Q: The target is a putative leucine-rich repeat receptor-like protein kinase from rosids.

Target sequence: MLTGPIPAGISRLKNLSLLSVDRNQLSAGIPDFFSSFTDLRVLRLSHNKFFGKIPKSISSLAPNLAYLELGHNSLAGQVPDFLGNFTALDTLDLSWNQFSGIVPKTFAKLTKIFNLDLSHNSLVDPFPEMFVKGIDSLDL

Starting minibinder: MRDYFLVDEDNELVPLTEAEAYAIADPDPDDLPRLVVVYERDPDGNVVEVDIYPAYDLRRLRR

Backbone model:
């Protein structure tokens, strides 16, 4: 099986609306090159061997991103507070990783979220004050 | 419009024809899979979608 990072040349595709690399054997950290993808609506990196933290440049996707799927990797660290700014988000899947700490209180701002899956991580006290309308699936 | 590429050993994109891409997608079980990158373009020629597949699983791509 091939392993390695996401090809770096993809970072130049400024009009990208969908990037899907799910169900591969990609490894390394998630590259910190998302600041140029101002129109990205779908990011699927699930079922790979990515490790490390969610890179800060992911925060640049907040205005338009509807699907963030990072499940079934080896991601670690705390779930970033900035994900609460993803007010267009329909689906957030961080399941089956090594995230630790609490669910950010900013997640109360995810008023359009339909599927939220944080299961199978190392979270502590995982959602003591959930206030999300219309949620169809919540796994903690 | 789709463009197809093979990811080589140096992590660089090598253009493929559609026929070449699908020929890779059904490898011998003993071979290591290769990655195929697929670009989808809008009518203005901009790349708007990127998918990466193991070559043996390119069938997941809708034609």
């Amino acid at each position: 099986m091939l392993t390695g990072p996401i090809p770096a040349g993809i970072s130049r595709l400024k009009n990208l609306s969908l990037l899907s690399v799910d169900r591969n054997q990609l490894s390394a950290g998630i590259p910190d090159f998302f600041s140029s993808f101002t129109d990205l609506r779908v990011l699927r990196l699930s079922h790979n061997k990515f490790f490390g933290k969610i890179p800060k440049s992911i925060s640049s996707l907040a205005p338009n991103l509807a699907y963030l799927e990072l499940g079934h990797n080896s991601l670690a660290g705390q779930v970033p507070d900035f994900l609460g700014n993803f007010t267009a988000l329909d689906t957030l899947d961080l399941s089956w990783n090594q995230f630790s700490g609490i669910v950010p209180k900013t997640f109360a701002k995810l008023t359009k979220i339909f599927n939220l899956d944080l299961s199978h991580n190392s979270l502590v006290d995982p959602f003591p004050e959930m206030f999300v309308k219309g949620i169809d699936s919540l796994d903690l | 419009m789709r463009d197809y590429f093979l990811v080589d050993e140096d992590n660089e994109l090598v253009p493929l024809t559609e026929a070449e891409a699908y020929a890779i997608a059904d490898p011998d079980p003993d071979d290591l899979p290769r990655l195929v990158v697929v670009y989808e373009r809008d009518p203005d020629g901009n790349v708007v979608e990127v998918d990466i597949y193991p070559a043996y699983d390119l069938r997941r791509l809708r034609r």

All structures and outcomes here are computed predictions, and none has been confirmed by experiment.

What happens when the binder takes V to S at position 47 and P to A at position 54?

A: Computed binding goes down, so the starting design remains the template. The binder's loop residue V47 rests against target L13, and P54 in its fourth strand meets target N24. Both mutations remove nonpolar surface, which may matter, but the variant cannot be placed reliably on the target.

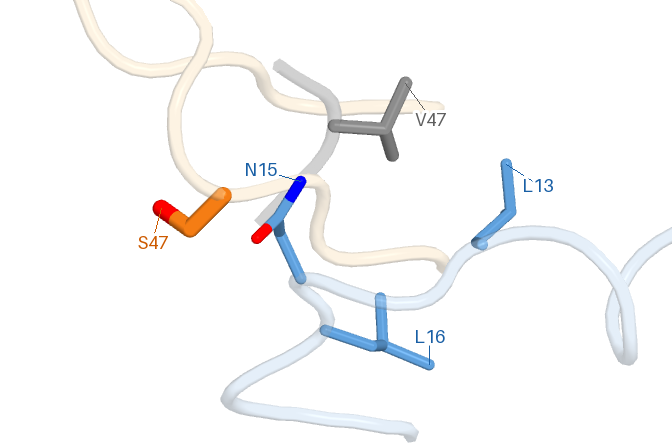
V to S at position 47, overlaid on the template's pose, with the old side chain gray, the new one orange and target L13, N15 and L16 blue. Throughout, dashed lines are the polar contacts of just the one model drawn; only those that persist from model to model count as bonds in the text.

Q: What about D to G at position 51 with Y to W at position 53?

A: This design scores below the template. Both original residues sit in the fourth strand and only graze the target, D51 at L18 and S20, and Y53 at N24. Glycine could loosen the strand, but without a dependable pose the cause stays open.

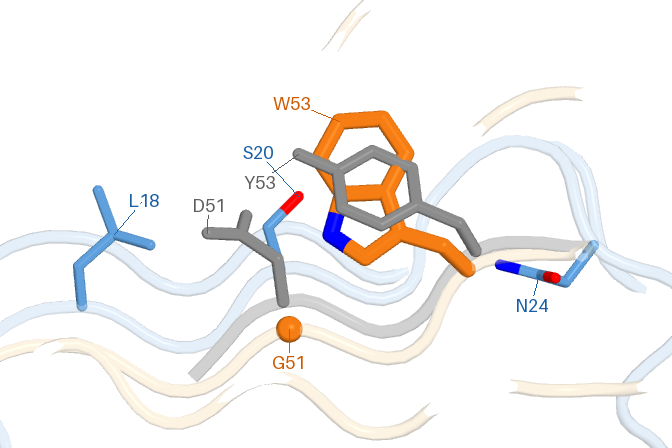
D to G at position 51 and Y to W at position 53, overlaid on the template's pose beside target L18, S20 and N24.

Q: And L to Q at position 32 with I to F at position 52?

A: Predicted affinity rises sharply, and this becomes the template. In the fourth strand, F52 keeps isoleucine's contacts with target P7 and V21 and its backbone hydrogen bonds to S20 and N24, while also reaching I10 and L26. Loop residue Q32 still lies against target M1 and adds a hydrogen bond to its backbone. Binder Y39 replaces V50 against target I10, and binder P54 leaves N24. The larger ring plausibly fills a hydrophobic patch better, though the two mutations share the credit.

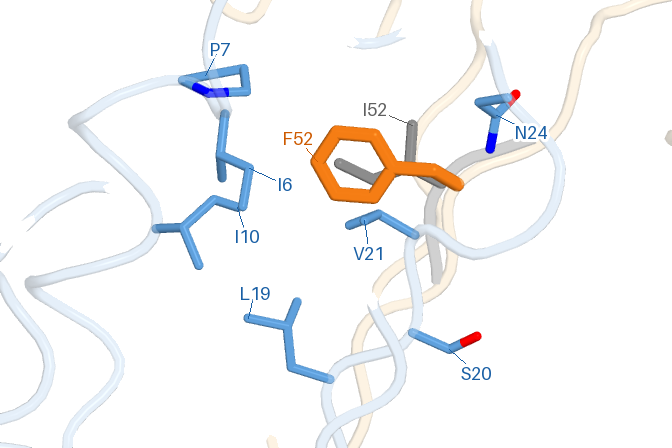
I to F at position 52, among target P7, I10, V21 and N24.

Q: How does P to S at position 27 fare with Q to N at position 32 and D to H at position 51?

A: The combination is predicted to improve binding, and all three mutations carry forward. H51 settles against target L18, which aspartate only brushed. N32 keeps the hydrogen bond to target M1 but loses the packing, and binder L35 gains target L2. Position 27, in the first helix, makes no lasting contact either way. Covering L18 may help, but its contribution is not isolated.

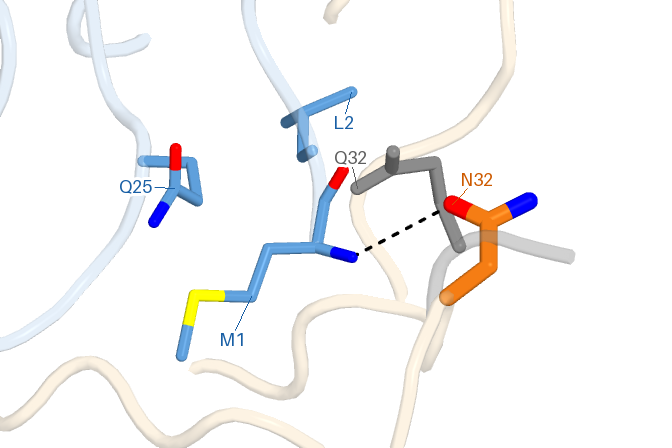
Q to N at position 32, near target M1, L2 and Q25.

Q: What follows from L to A at position 13, E to Q at position 49 and Y to W at position 56?

A: Computed binding goes down steeply. In the template, binder L13 in the second strand touches target P7, E49 touches target L18, and Y56 in the second helix has no regular partner. Uncovering P7 is a possible cause, though no reliable pose emerges.

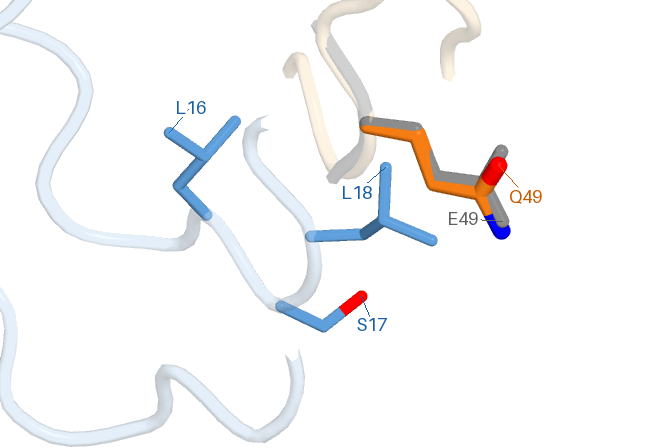
E to Q at position 49, near target L16, S17 and L18.

Q: What does V to Y at position 48 do alone?

A: It is predicted to impair binding. Either residue hydrogen bonds through its backbone to target S17 and L18, so the contacts do not explain the loss.

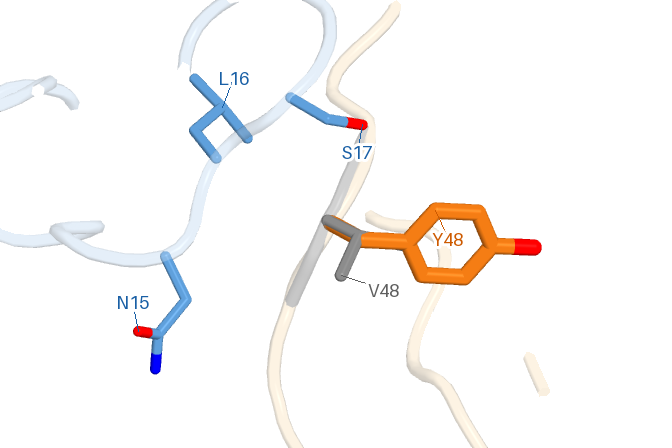
V to Y at position 48, beside target N15, L16 and S17.

Q: And L to M at position 35 alone?

A: Computed binding goes up, and M35 joins the template. This third-strand side chain trades contact with target L2 for N24 and L26. Flexible, unbranched methionine probably fits better beside the patch that binder F52 occupies.

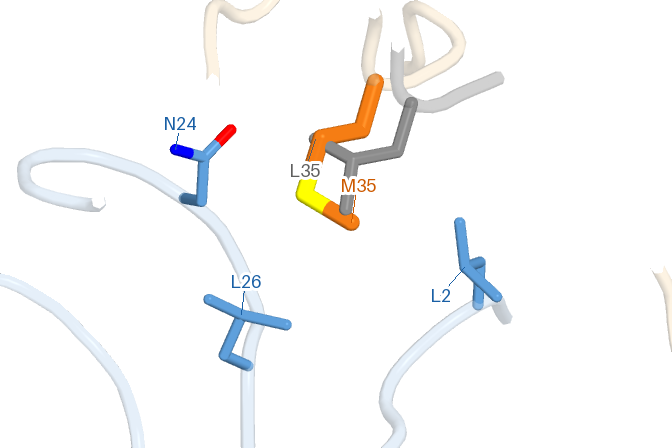
L to M at position 35, with target L2, N24 and L26.

Q: What about V to T at position 48 with E to A at position 49?

A: Predicted affinity falls. T48 preserves the backbone bonds to target S17 and L18, and A49 still touches L18, leaving no evident cause at the interface.

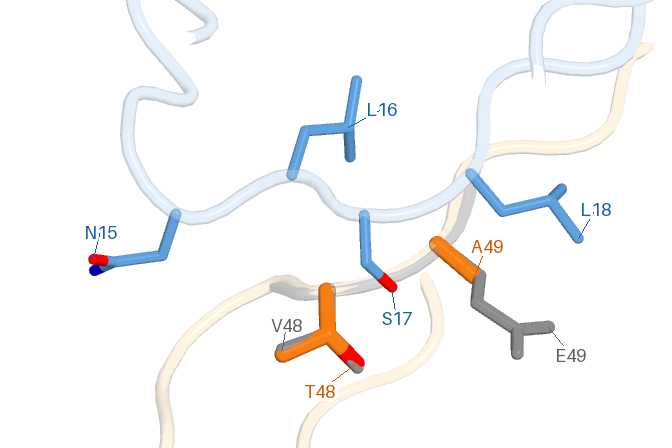
V to T at position 48 and E to A at position 49, along target N15 through L18.

Q: How about N to E at position 11 with V to W at position 48?

A: The pair scores far below the template. N11, in the second strand, hydrogen bonds to the backbone of target P5 and lies against P5 and P7, whereas E11 keeps only the P5 packing. Binder M35 also loses target N24, while W48 retains its backbone bonds. Glutamate lacks asparagine's side-chain hydrogen bond donor, which may account for part of the drop.

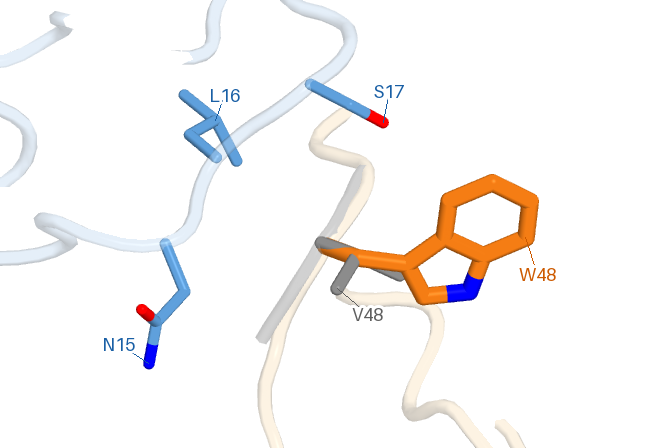
V to W at position 48, beside target N15, L16 and S17.

Q: What comes of Y to F at position 39, V to Y at position 48 and E to L at position 49?

A: They are predicted to diminish binding greatly. The template's Y39, in the third strand, covers target I10 and L13, but the variant's contacts are too uncertain to compare. Y48 is already unfavorable alone, so the loss cannot simply be blamed on removing the hydroxyl of Y39.

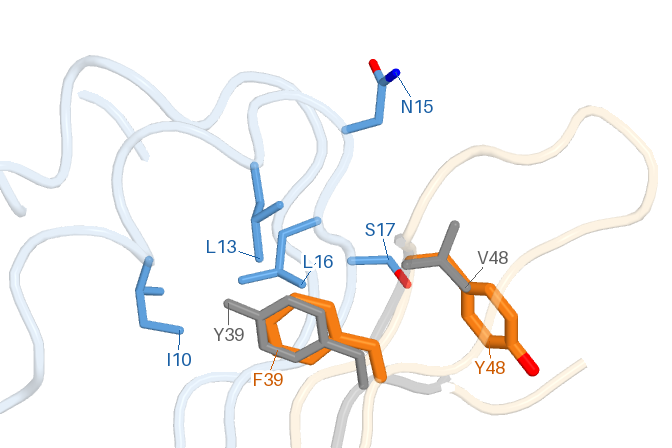
V to Y at position 48 and Y to F at position 39, near target I10, L13 and S17.

Q: And V to I at position 7 with F to L at position 52?

A: Predicted affinity falls a long way. I7, in the first strand, keeps target P7 and adds L2. L52 picks up target L2 and N24 but gives up P7 and I10. Neighboring contacts shift too, with binder N11 losing P7, M35 losing L26 and Y39 ceding I10 to V50. Leucine may be too small to span the patch, although it is not changed alone.

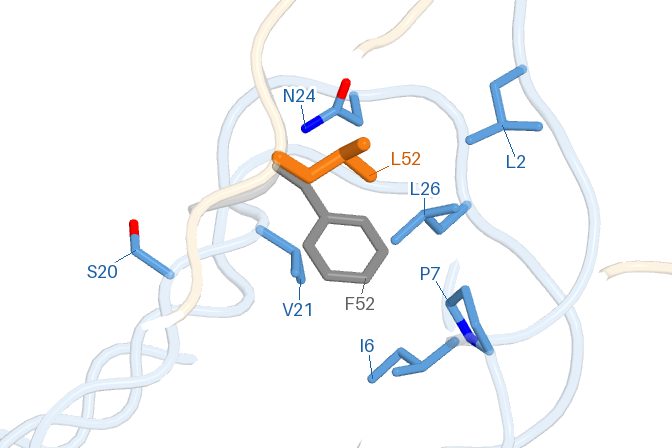
F to L at position 52, among target L2, P7, V21 and L26.

Q: What does F to Y at position 52 do by itself?

A: Computed binding goes down sharply. Tyrosine still reaches target P7, I10 and V21 and adds L2, but loses L26 and the backbone bond to N24. Binder V7 also comes off P7. The added hydroxyl probably sits poorly in this nonpolar space and displaces the ring.

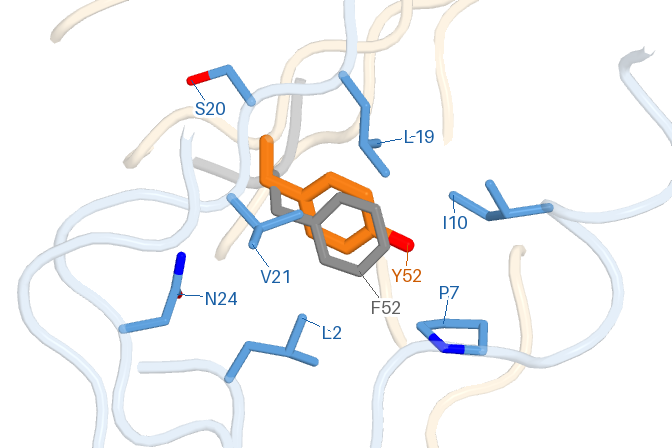
F to Y at position 52, among target L2, P7, I10 and V21.

Q: How does Y to E at position 39 fare with E to F at position 49?

A: This design scores far below the template. E39 loses target I10 and scarcely reaches target L13. F49 meets target S17 as well as L18, and binder H51 gains S20, without making up the difference. Putting a charge where a ring covered hydrophobic residues is a likely cost.

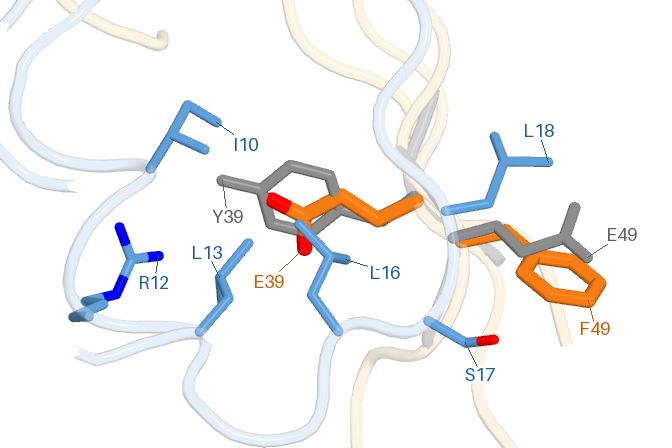
E to F at position 49 and Y to E at position 39, near target I10, L13, S17 and L18.

Q: And E to V at position 49?

A: The mutation is predicted to diminish binding. Valine keeps the contact with target L18, and binder H51 adds S20, so the contacts leave the preference for glutamate unexplained.

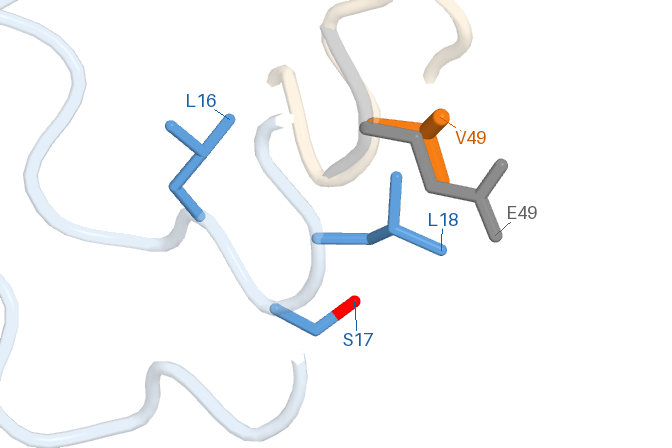
E to V at position 49, beside target L16, S17 and L18.

Q: What about V to T at position 48 with F to A at position 52?

A: Predicted affinity falls steeply. Both positions keep their backbone bonds, but A52 packs only against target V21, abandoning P7, I10 and L26. Binder Y39 also loses I10. New contacts from binder P33 to target M1 and from M35 to L2 apparently cannot replace the ring.

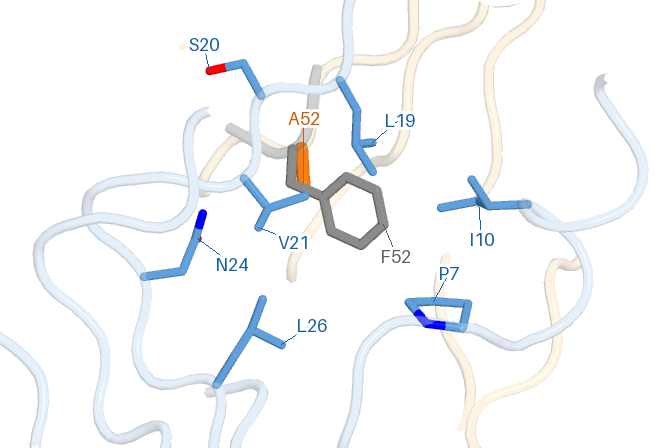
F to A at position 52, with target P7, I10, V21 and L26.

Q: What happens with L to R at position 13, V to A at position 48 and Y to K at position 53?

A: Together they are predicted to impair binding severely. No trustworthy pose results. Arginine puts a charge where binder L13 met target P7, and alanine favors strands less than valine does, so several causes are possible.

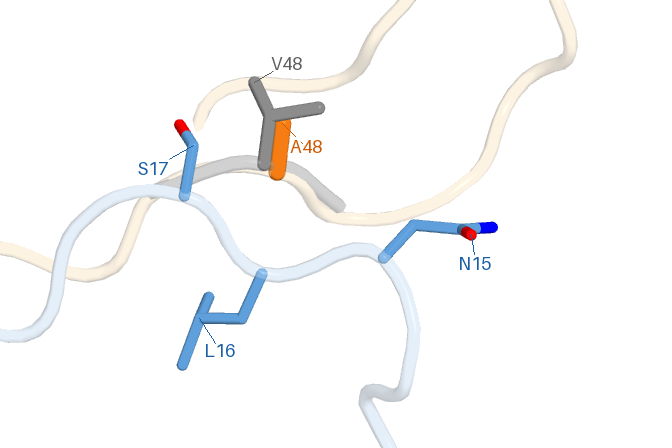
V to A at position 48, beside target N15, L16 and S17.

Q: And L to Y at position 13, F to Y at position 52 and Y to F at position 53?

A: The design scores far below the template, and its placement is uncertain. Binder L13 and F52 normally share target P7, while Y53 hardly engages. Y52 causes a large predicted loss alone and may be enough to explain this one.

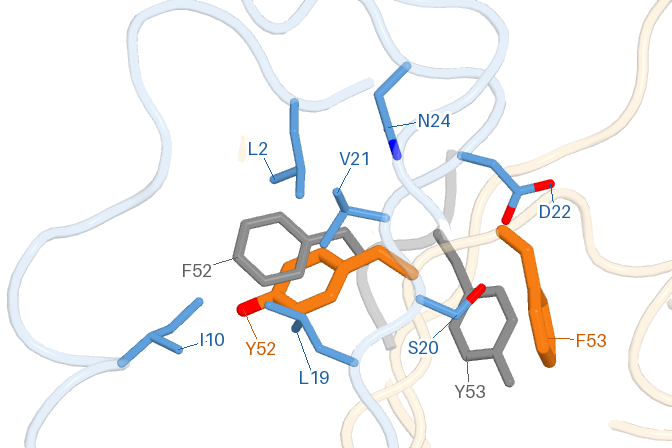
F to Y at position 52 and Y to F at position 53, near target I10, V21 and N24.

Q: What does E to P at position 49 do?

A: Computed binding goes far down, with no clear bound arrangement. E49 rests on target L18 between binder V48 and V50, which both pair with the target's backbone. Proline restricts the backbone and lacks an amide hydrogen, so it probably distorts this strand.

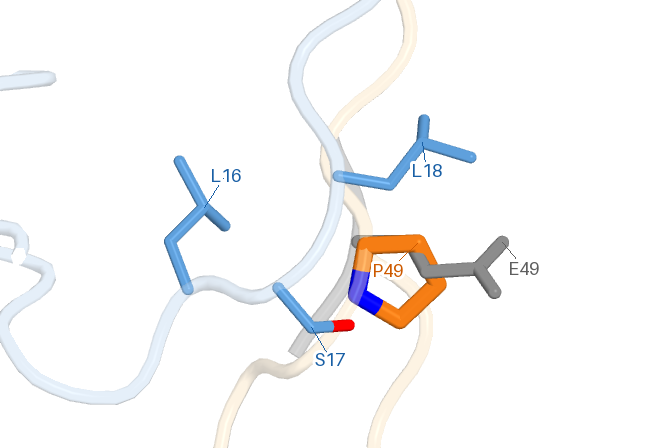
E to P at position 49, overlaid on the template's pose beside target L16, S17 and L18.

Q: How about N to V at position 11, L to M at position 13 and Y to L at position 53?

A: Predicted affinity falls heavily. Valine cannot make the side-chain hydrogen bond that N11 appears to offer target P5, and binder positions 11 and 13 both normally touch P7. Disturbing that cluster may be responsible, but the pose is too uncertain to tell.

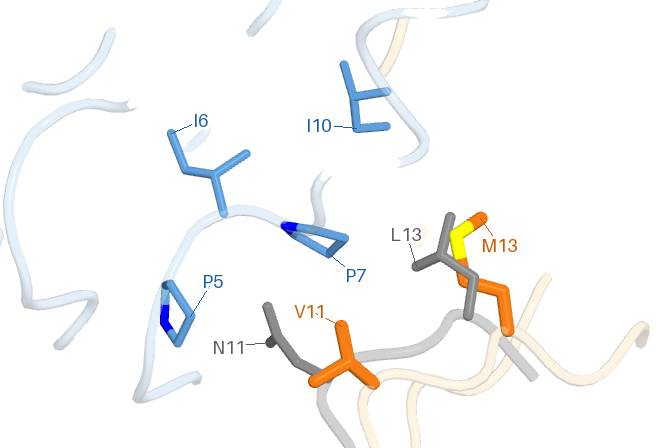
N to V at position 11 and L to M at position 13, near target P5, I6, P7 and I10.

Q: Which design comes out best overall?

A: The one carrying P to S at position 27, L to N at position 32, L to M at position 35, D to H at position 51 and I to F at position 52. It scores far above the start, with a confidently predicted interface.

Final sequence: MRDYFLVDEDNELVPLTEAEAYAIADSDPDDNPRMVVVYERDPDGNVVEVHFYPAYDLRRLRR

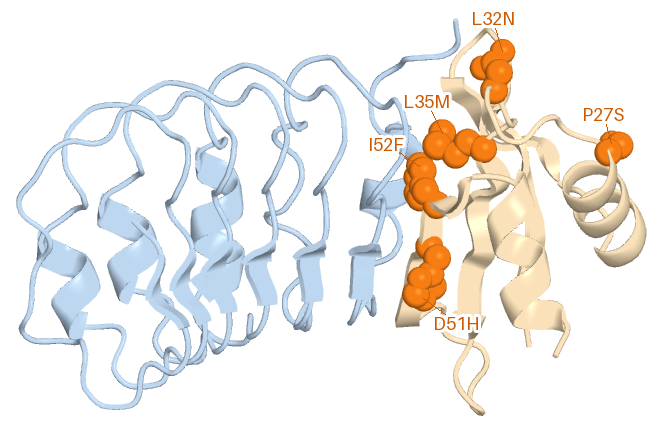
The whole final complex, with the target pale blue, the binder pale orange and side chains that differ from the start as orange spheres.

Q: What does this target want from a binder?

A: The predictions favor a binder strand whose V48, V50 and F52 pair with the backbone of target S17, L18 and S20. Phenylalanine suits position 52, spanning target P7, I10, V21 and L26. Around it, they favor flexible M35 against target N24 and L26, and aromatic Y39 over target I10 and L13. Binder N11 hydrogen bonds to target P5, nonpolar binder V7 and L13 cover P7, and E49 and H51 lie on target L18. Support for positions 7, 11, 13, 39 and 51 comes only from combined mutations.

The predictions argue against a smaller or hydroxyl-bearing side chain at position 52, proline in the pairing strand and, less certainly, charges at positions 11, 13 and 39. They also favor keeping V48 and E49, even over replacements that make the same contacts.